Changing an antibody Fv against a Niveibacterium RNA recognition motif protein

Target, an RNA recognition motif domain-containing protein, possibly a single domain of it: MSLWIANINPEATDDDIRELVRKYCGIEVPEIRREPGDGTRPAAQLIFPDVNNTVLQEFQKRLHGMFWKERTISVQIM

Starting Fv: VH: DVQLVESGGGLVQPGGSRKLSCAASGFTFSEYDMHWVRQAPEKGLEWVAYILDPKNLKYYADTVKGRFTISRDNPKNTLFLQMTSLRSEDTAMYYCARAVYDEKNGANGIDVWGAGTTVTVSS VL: DIQLTQSPASLAVSLGQRVTISCRASESRIYNGLNRIQWYQQKPGQPPKLLIYATSKLHSGVPARFSGSGSGTDFSLNIHPVEEDDIAMYFCQQIGLLHVTFGGGTKLEIK

Backbone model:
């Protein structure tokens, strides 16, 4: 199971993403896969192999639509 | 000084309702997650509810879900707990509590507690 | 939901001794073993006070004779040397995603 986070500030580091998830979701992200796309709306896939769909829905609820590092991020479960 | 002051407790009959208030001062109230924690006489601590800002997400212990509502009025620096369908097992001291997130260590702690207000549910 | 089991329920020790209070979590659900346990002290007639957060970090103003440790499902609070001011109830706690859990408490007395 994974989260797709889109519209990330291009200067955000993996550590910035880990802190965001740690603060609002209380978990360390095991793996982050960056997706640059065409560069206008960078995204990242957060891989949670041991997290069930109910927990991922709660993570999405906490993060989706948040104004973070000057952008409103979108979060989808994949 | 950082302070939390609860009010609104008292004696209430089973099935009754009561609204607790918590006045916060000495910090920027809207920046902190807030909790209600209760303690029955000579018993341990039991978490009741917490509220997250700015998403206005509310979480409840199973024992109170559907009966209690946590809310906050940030302009007035006030946290609330609306209690309905009260039962004898809800008799307790109710504490208002502030949580802080330590970014360096990646963890939350409840660093400020009020003195509490007592709710007694008795026929 | 994570349940926290504290032991012992009560103990009495002499001044200057070492005390170890155990807190066991029913699961290590936090990914990569990052259960973060808080410890609180509660003296009679007072609200709780934060001692330790993030398993081992002392809260501001807490004496160094308090320490916390643990990982996985097993956590402990250590007090050495015990002083008269330490007569209190002690609670472990975990803040989870959907629920917050406290241990049942440990009463510390001085012989």

The site spans two helical stretches, Glu19 to Cys25 and Val55 to Arg62, plus neighbouring loops and strand residue Met66. Antibody residues carry H: (heavy) or L: (light) and are numbered sequentially along each chain; target residues have no prefix. All structures and binding outcomes here are computed, not measured. Each round is compared with the parent sequence, the best design so far.

Round 1 combines H:L52Y, H:K55Y, H:Y59R and H:G106A. The first three positions contact Arg62, with H:Lys55 also hydrogen-bonding to the His64 backbone and H:Tyr59 to Glu58, while H:Gly106 grazes Arg22. The set is predicted to diminish binding and is dropped. No reliable pose emerges, so the cause is unclear, though an arginine beside Arg62 could be repelled.

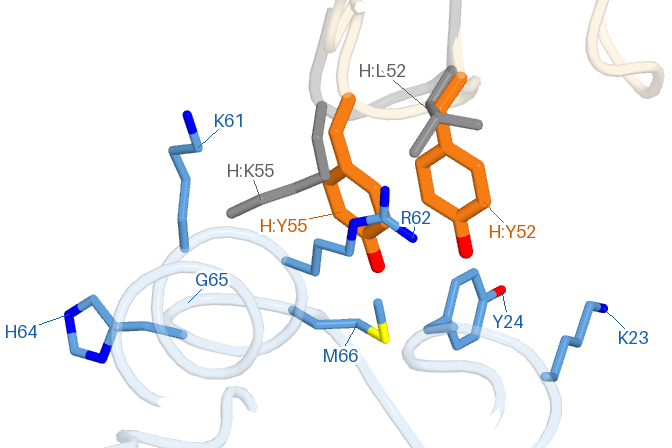
H:K55Y and H:L52Y near Tyr24, Arg62 and His64, overlaid on the earlier pose, with old side chains gray, new ones orange and target residues blue. Dashes in these pictures mark polar contacts in a single prediction; the text follows the consensus of the predictions, so the two can differ.

Round 2 tries H:D53E in CDR-H2, where the aspartate has no steady contact. This is expected to enhance affinity and enters the parent sequence. The longer glutamate just reaches Tyr24, and H:Lys55 gains a hydrogen bond to the Lys61 backbone, although H:Leu52 and H:Tyr59 lose packing on Arg62. The benefit may come from the loop settling differently.

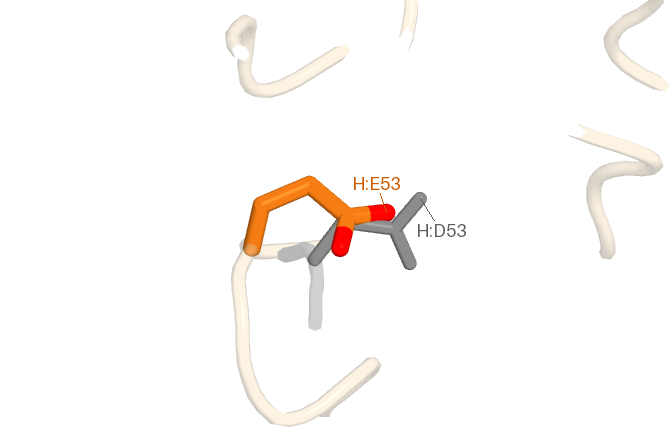
H:D53E, with no target residue near enough to draw.

Round 3 makes L:G33Y at a CDR-L1 glycine with no lasting target contact. The modelled interaction gets stronger, and the tyrosine stays. It lies against Ile27, probably covering hydrophobic surface that glycine cannot reach.

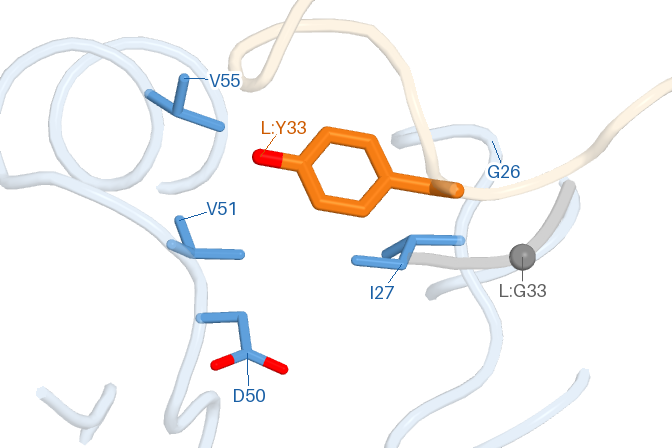
L:G33Y with Gly26, Ile27 and Val55.

Round 4 brings H:P54V, H:N108H and L:L98I. H:Pro54 rests on Tyr24 and Met66, H:Asn108 has no steady partner, and L:Leu98 touches Glu58. Together they are predicted to boost binding, and all are carried forward. Valine keeps proline's contacts, histidine hydrogen-bonds to the Lys23 backbone, and isoleucine only brushes Arg62. H:Glu53 also gains a hydrogen bond to Tyr24. The new bonds may explain the gain, but no substitution can be credited alone.

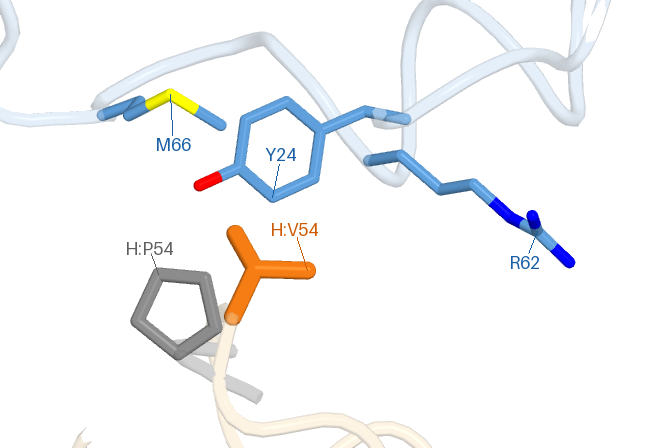
H:P54V with Tyr24, Arg62 and Met66.

Round 5 tests H:E103N, L:I30N, L:Y33L and L:L97W. H:Glu103 sits against the like-charged Glu19, L:Ile30 grazes Ile27 and Asp50, and L:Tyr33 covers Gly26. L:Leu97 nestles among Cys25, Glu58, Phe59 and Arg62, with a backbone hydrogen bond to Arg62. The combination is expected to reduce affinity and is discarded. Light positions 30 and 33 lose contact, and tryptophan trades packing on Cys25 and Arg62 for Val55. Those losses plausibly outweigh any relief of charge repulsion.

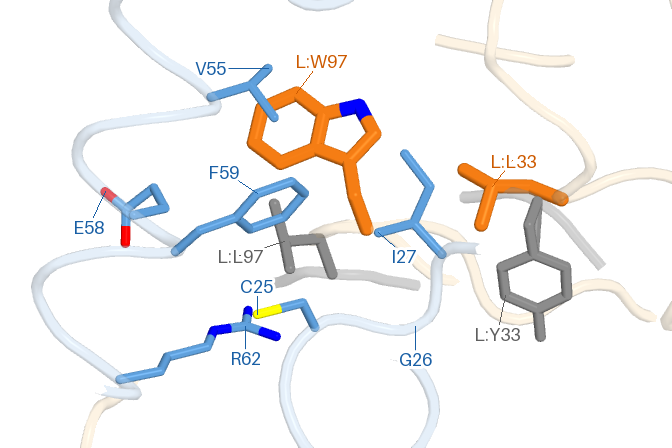
L:L97W and L:Y33L with Gly26, Val55, Phe59 and Arg62.

Round 6 applies H:V54K, H:L57D, H:E103K and L:I98L. The old residues touch, respectively, Tyr24 and Met66, Lys61 and Arg62, Glu19, and (faintly) Arg62. The modelled interaction gets much weaker, so the parent sequence stands. Both lysines retain their neighbours and L:Leu98 returns to Glu58, but aspartate hardly reaches Lys61 or Arg62. Opposite charge may be a poor replacement for packing along those side chains, and H:Lys54 may suit its largely nonpolar patch badly.

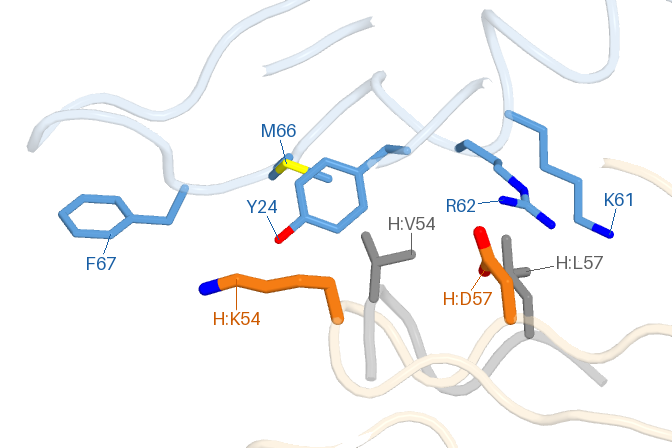
H:V54K and H:L57D with Tyr24, Lys61, Arg62 and Met66.

Round 7 is H:G106F, at the CDR-H3 glycine that skims Arg22. It is predicted to be tolerated without real gain and is not kept. The ring settles on Arg22, but H:His108 loses its hydrogen bond and L:Leu34 its packing on Arg22 and Glu28, perhaps an even trade.

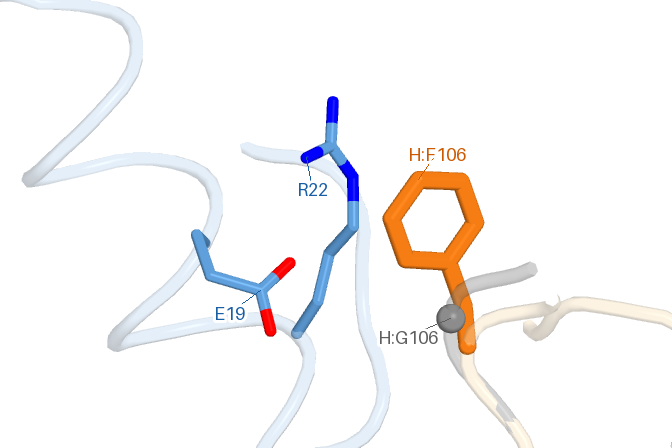
H:G106F with Glu19 and Arg22.

Round 8 groups H:L52W, H:V54A, L:Y33P and L:L97Y, replacing residues that lie on Arg62, on Tyr24 and Met66, on Gly26, and in the Cys25/Glu58/Phe59/Arg62 pocket. This is predicted to be very damaging and is rejected. Tryptophan adds Tyr24, but alanine loses both partners, proline touches Glu28 instead, and L:Tyr97 shifts to Ile27, Val55 and Phe59 without its bond to Arg62. Several anchors seem disturbed at once.

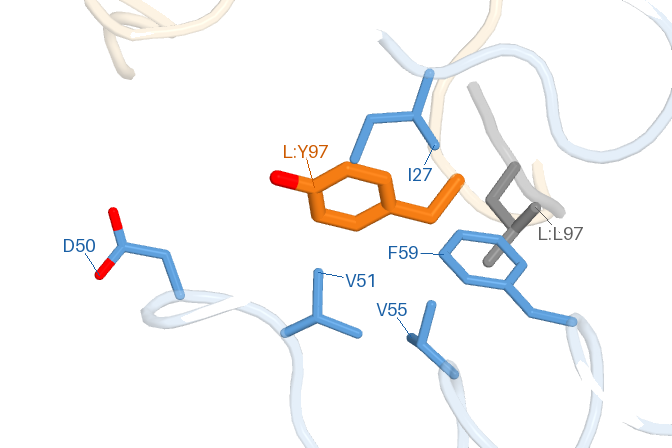
L:L97Y with Ile27, Val55 and Phe59, the old binder overlaid on the new pose.

Round 9 joins H:L52M, H:N105T, H:G106F and L:N35G. H:Leu52 leans on Arg62, H:Gly106 skims Arg22, and neither asparagine has a steady contact. The set is predicted to be advantageous and becomes the parent sequence. Methionine holds Arg62, phenylalanine covers Arg22, and the other two remain off the target. L:Tyr31 gains packing on Ile27 and L:Asn32 hydrogen-bonds to the Glu28 backbone, while L:Leu34 loses some packing. Since H:G106F alone was neutral, its companions probably matter, perhaps by repositioning CDR-L1.

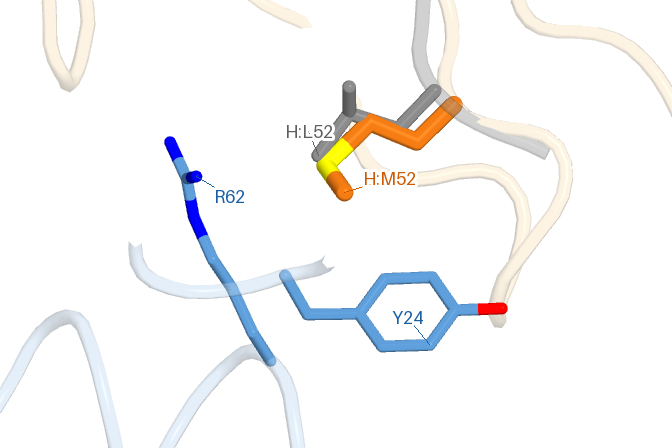
H:L52M with Tyr24 and Arg62.

Round 10 makes H:L57Y, where leucine lies across Lys61 and Arg62. Affinity is expected to be sharply reduced, so leucine stays. Tyrosine keeps both contacts and adds a hydrogen bond to Glu58, so the contacts do not explain the result.

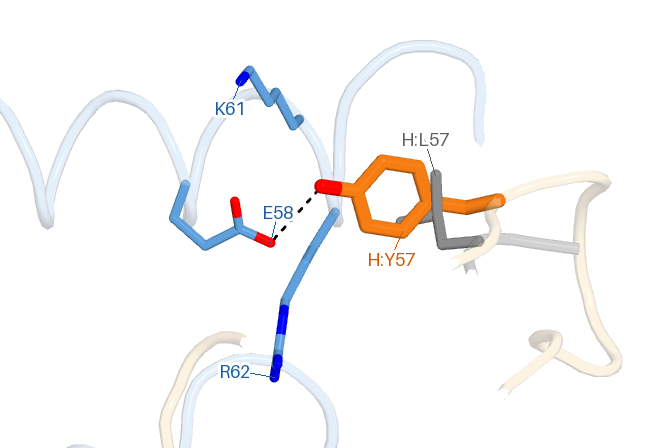
H:L57Y with Glu58, Lys61 and Arg62.

Round 11 combines H:G109F, L:R36Y and L:I98L. Only L:Ile98 steadily touches the target, now at Glu58. The modelled interaction is essentially unchanged, and none is adopted. Leucine makes the same contact and neither aromatic engages the target, which probably explains the indifference.

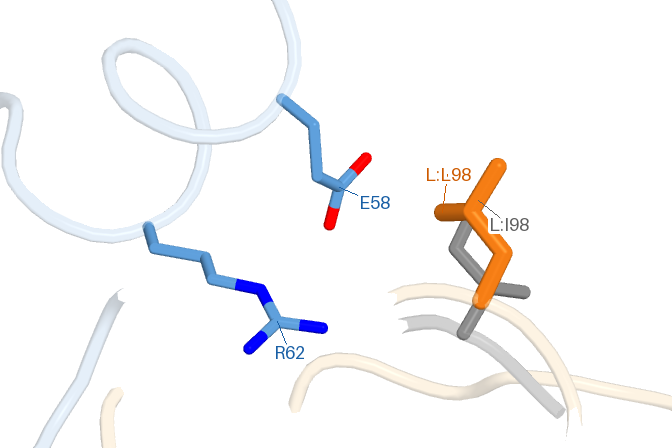
L:I98L with Glu58 and Arg62.

Round 12 tries H:A107S at a CDR-H3 position without steady contact. It is predicted to be tolerated, with no advantage, and alanine remains. Serine finds no partner either, and L:Tyr33 loses packing on Glu28 at no evident cost.

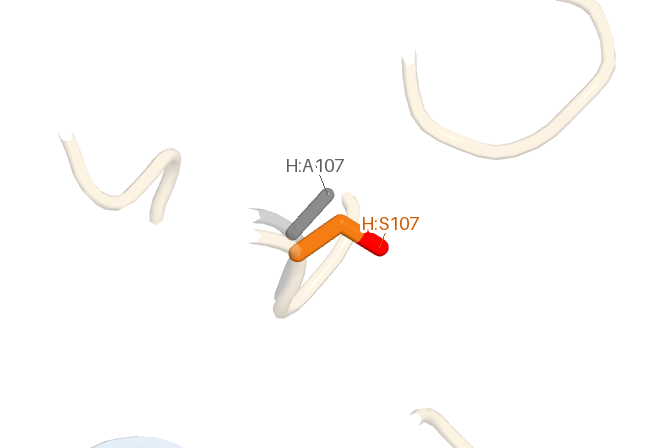
H:A107S, with no target residue within drawing range.

Round 13 is H:Y101K. This CDR-H3 tyrosine hydrogen-bonds to Glu19 and lies against Glu19 and Lys23. The substitution is predicted to diminish binding greatly and is dropped. Lysine makes no steady contact, even with the acidic Glu19, and H:Phe106 slides from Arg22 toward Gly26. The ring and hydroxyl apparently provide a fit that positive charge cannot replace.

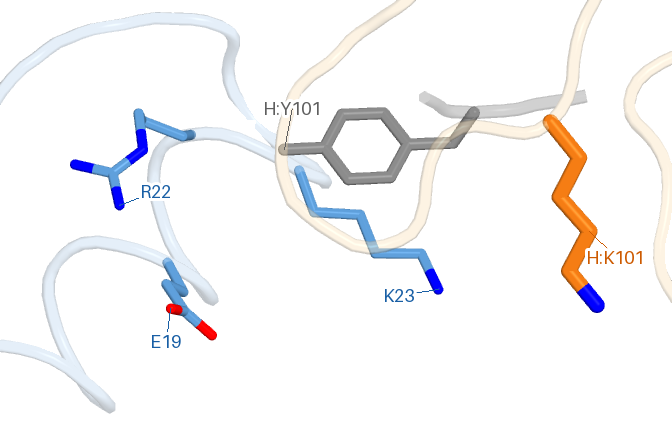
H:Y101K with Glu19, Arg22 and Lys23.

Round 14 tests L:L97V in CDR-L3, where leucine contacts Glu58, Phe59 and Arg62. The modelled interaction gets weaker, and leucine is retained. Valine keeps the backbone hydrogen bond but packs only against Val55 and Phe59, and L:Asn32 lets go of the target. Like the larger tryptophan and tyrosine, it loses packing on Arg62, suggesting that shape counts for more than size.

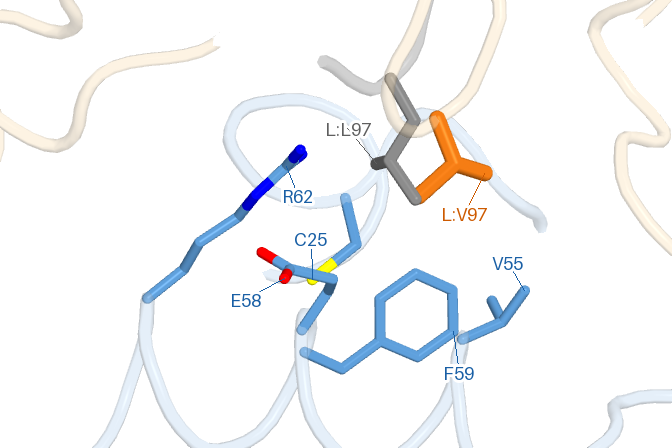
L:L97V with Val55, Glu58, Phe59 and Arg62.

Round 15 introduces H:A99G, H:E103P and L:I98L. H:Ala99 has no steady contact, H:Glu103 now only grazes Glu19, and L:Ile98 touches Glu58. No real change in affinity is expected, and the parent sequence stands. The new residues mirror the old contacts, and H:Tyr50 gains a hydrogen bond to Arg62. Any repulsion between H:Glu103 and Glu19 therefore looks minor.

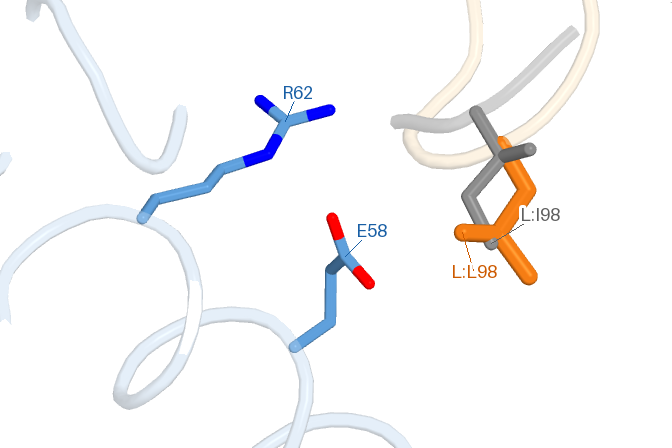
L:I98L beside Glu58 and Arg62.

Round 16 applies H:Y59Q, L:Y31L and L:L34I. H:Tyr59 hydrogen-bonds to Glu58 and Arg62 and packs against Glu58, L:Tyr31 covers Ile27 and Val55, and L:Leu34 touches Gly26. The trio is predicted to be severely damaging and is discarded. Glutamine keeps only the Glu58 bond and L:Leu31 loses contact, although L:Ile34 adds Ile27. Losing the two tyrosines is the likeliest cause, though neither is tested alone.

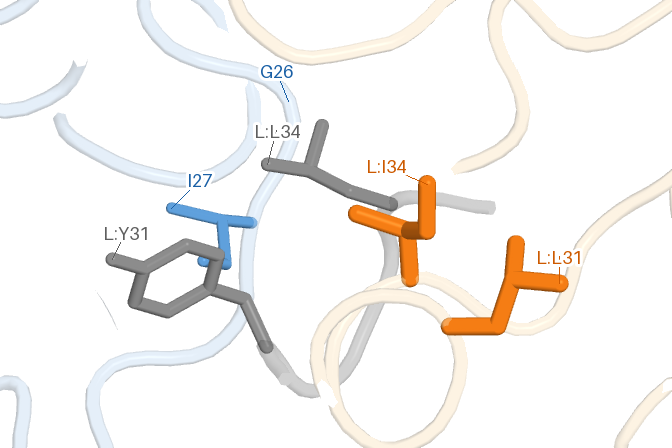
L:L34I and L:Y31L with Gly26 and Ile27, the old binder overlaid on the new pose.

Round 17 combines H:L57F, H:Y101M and L:L97F, at residues touching Lys61 and Arg62, Glu19 and Lys23, and Glu58, Phe59 and Arg62, respectively. This is expected to reduce affinity substantially and is rejected. There is no trustworthy pose to inspect, but each position has already proved sensitive on its own.

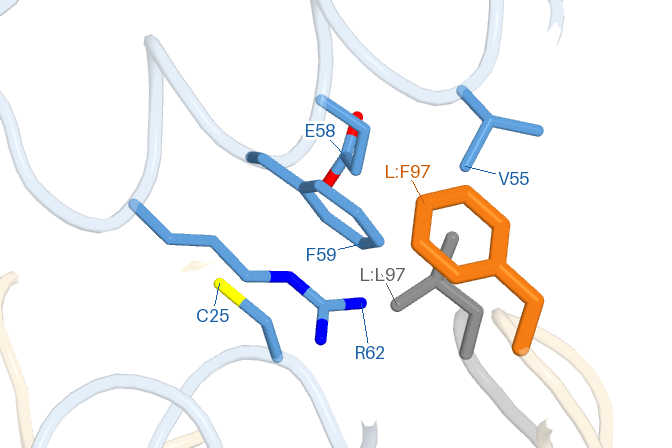
L:L97F with Glu58, Phe59 and Arg62.

Round 18 makes H:M52E, where methionine rests on Arg62. It is predicted to diminish binding, so methionine stays. Glutamate forms no salt bridge with Arg62 and merely brushes Tyr24, while H:Glu53 loses its hydrogen bond to Tyr24. Lost packing and two adjacent acids may both contribute.

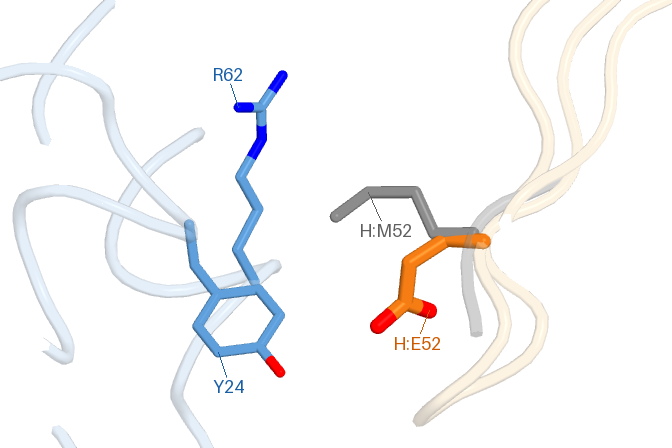
H:M52E with Tyr24 and Arg62.

The best design is the round 9 sequence, predicted to bind far better than the start, with a confidently modelled interface. It carries H:L52M, H:D53E, H:P54V, H:N105T, H:G106F, H:N108H, L:G33Y, L:N35G and L:L98I.

Final Fv: VH: DVQLVESGGGLVQPGGSRKLSCAASGFTFSEYDMHWVRQAPEKGLEWVAYIMEVKNLKYYADTVKGRFTISRDNPKNTLFLQMTSLRSEDTAMYYCARAVYDEKTFAHGIDVWGAGTTVTVSS VL: DIQLTQSPASLAVSLGQRVTISCRASESRIYNYLGRIQWYQQKPGQPPKLLIYATSKLHSGVPARFSGSGSGTDFSLNIHPVEEDDIAMYFCQQIGLIHVTFGGGTKLEIK

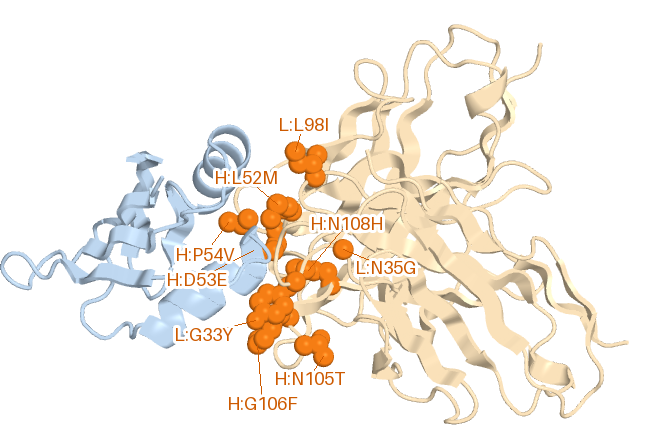
The final complex, with the target pale blue, the binder pale orange and side chains that differ from the start as orange spheres.

For this target, the predictions favor nonpolar packing around Arg62, with leucine at H:57 and L:97 and methionine or leucine at H:52. They favor tyrosine at H:101, against Glu19 and Lys23, and at L:33, along the Gly26 to Glu28 loop, plus glutamate at H:53 near Tyr24. On evidence from grouped substitutions only, they also favor tyrosines at H:59 and L:31, valine at H:54 over Tyr24 and Met66, and histidine at H:108. Positions H:103, H:107 and L:98 look more forgiving. Avoid aromatics at H:57 and L:97, shortening L:97, and replacing a well-packed side chain with a charged one simply because the target offers the opposite charge nearby.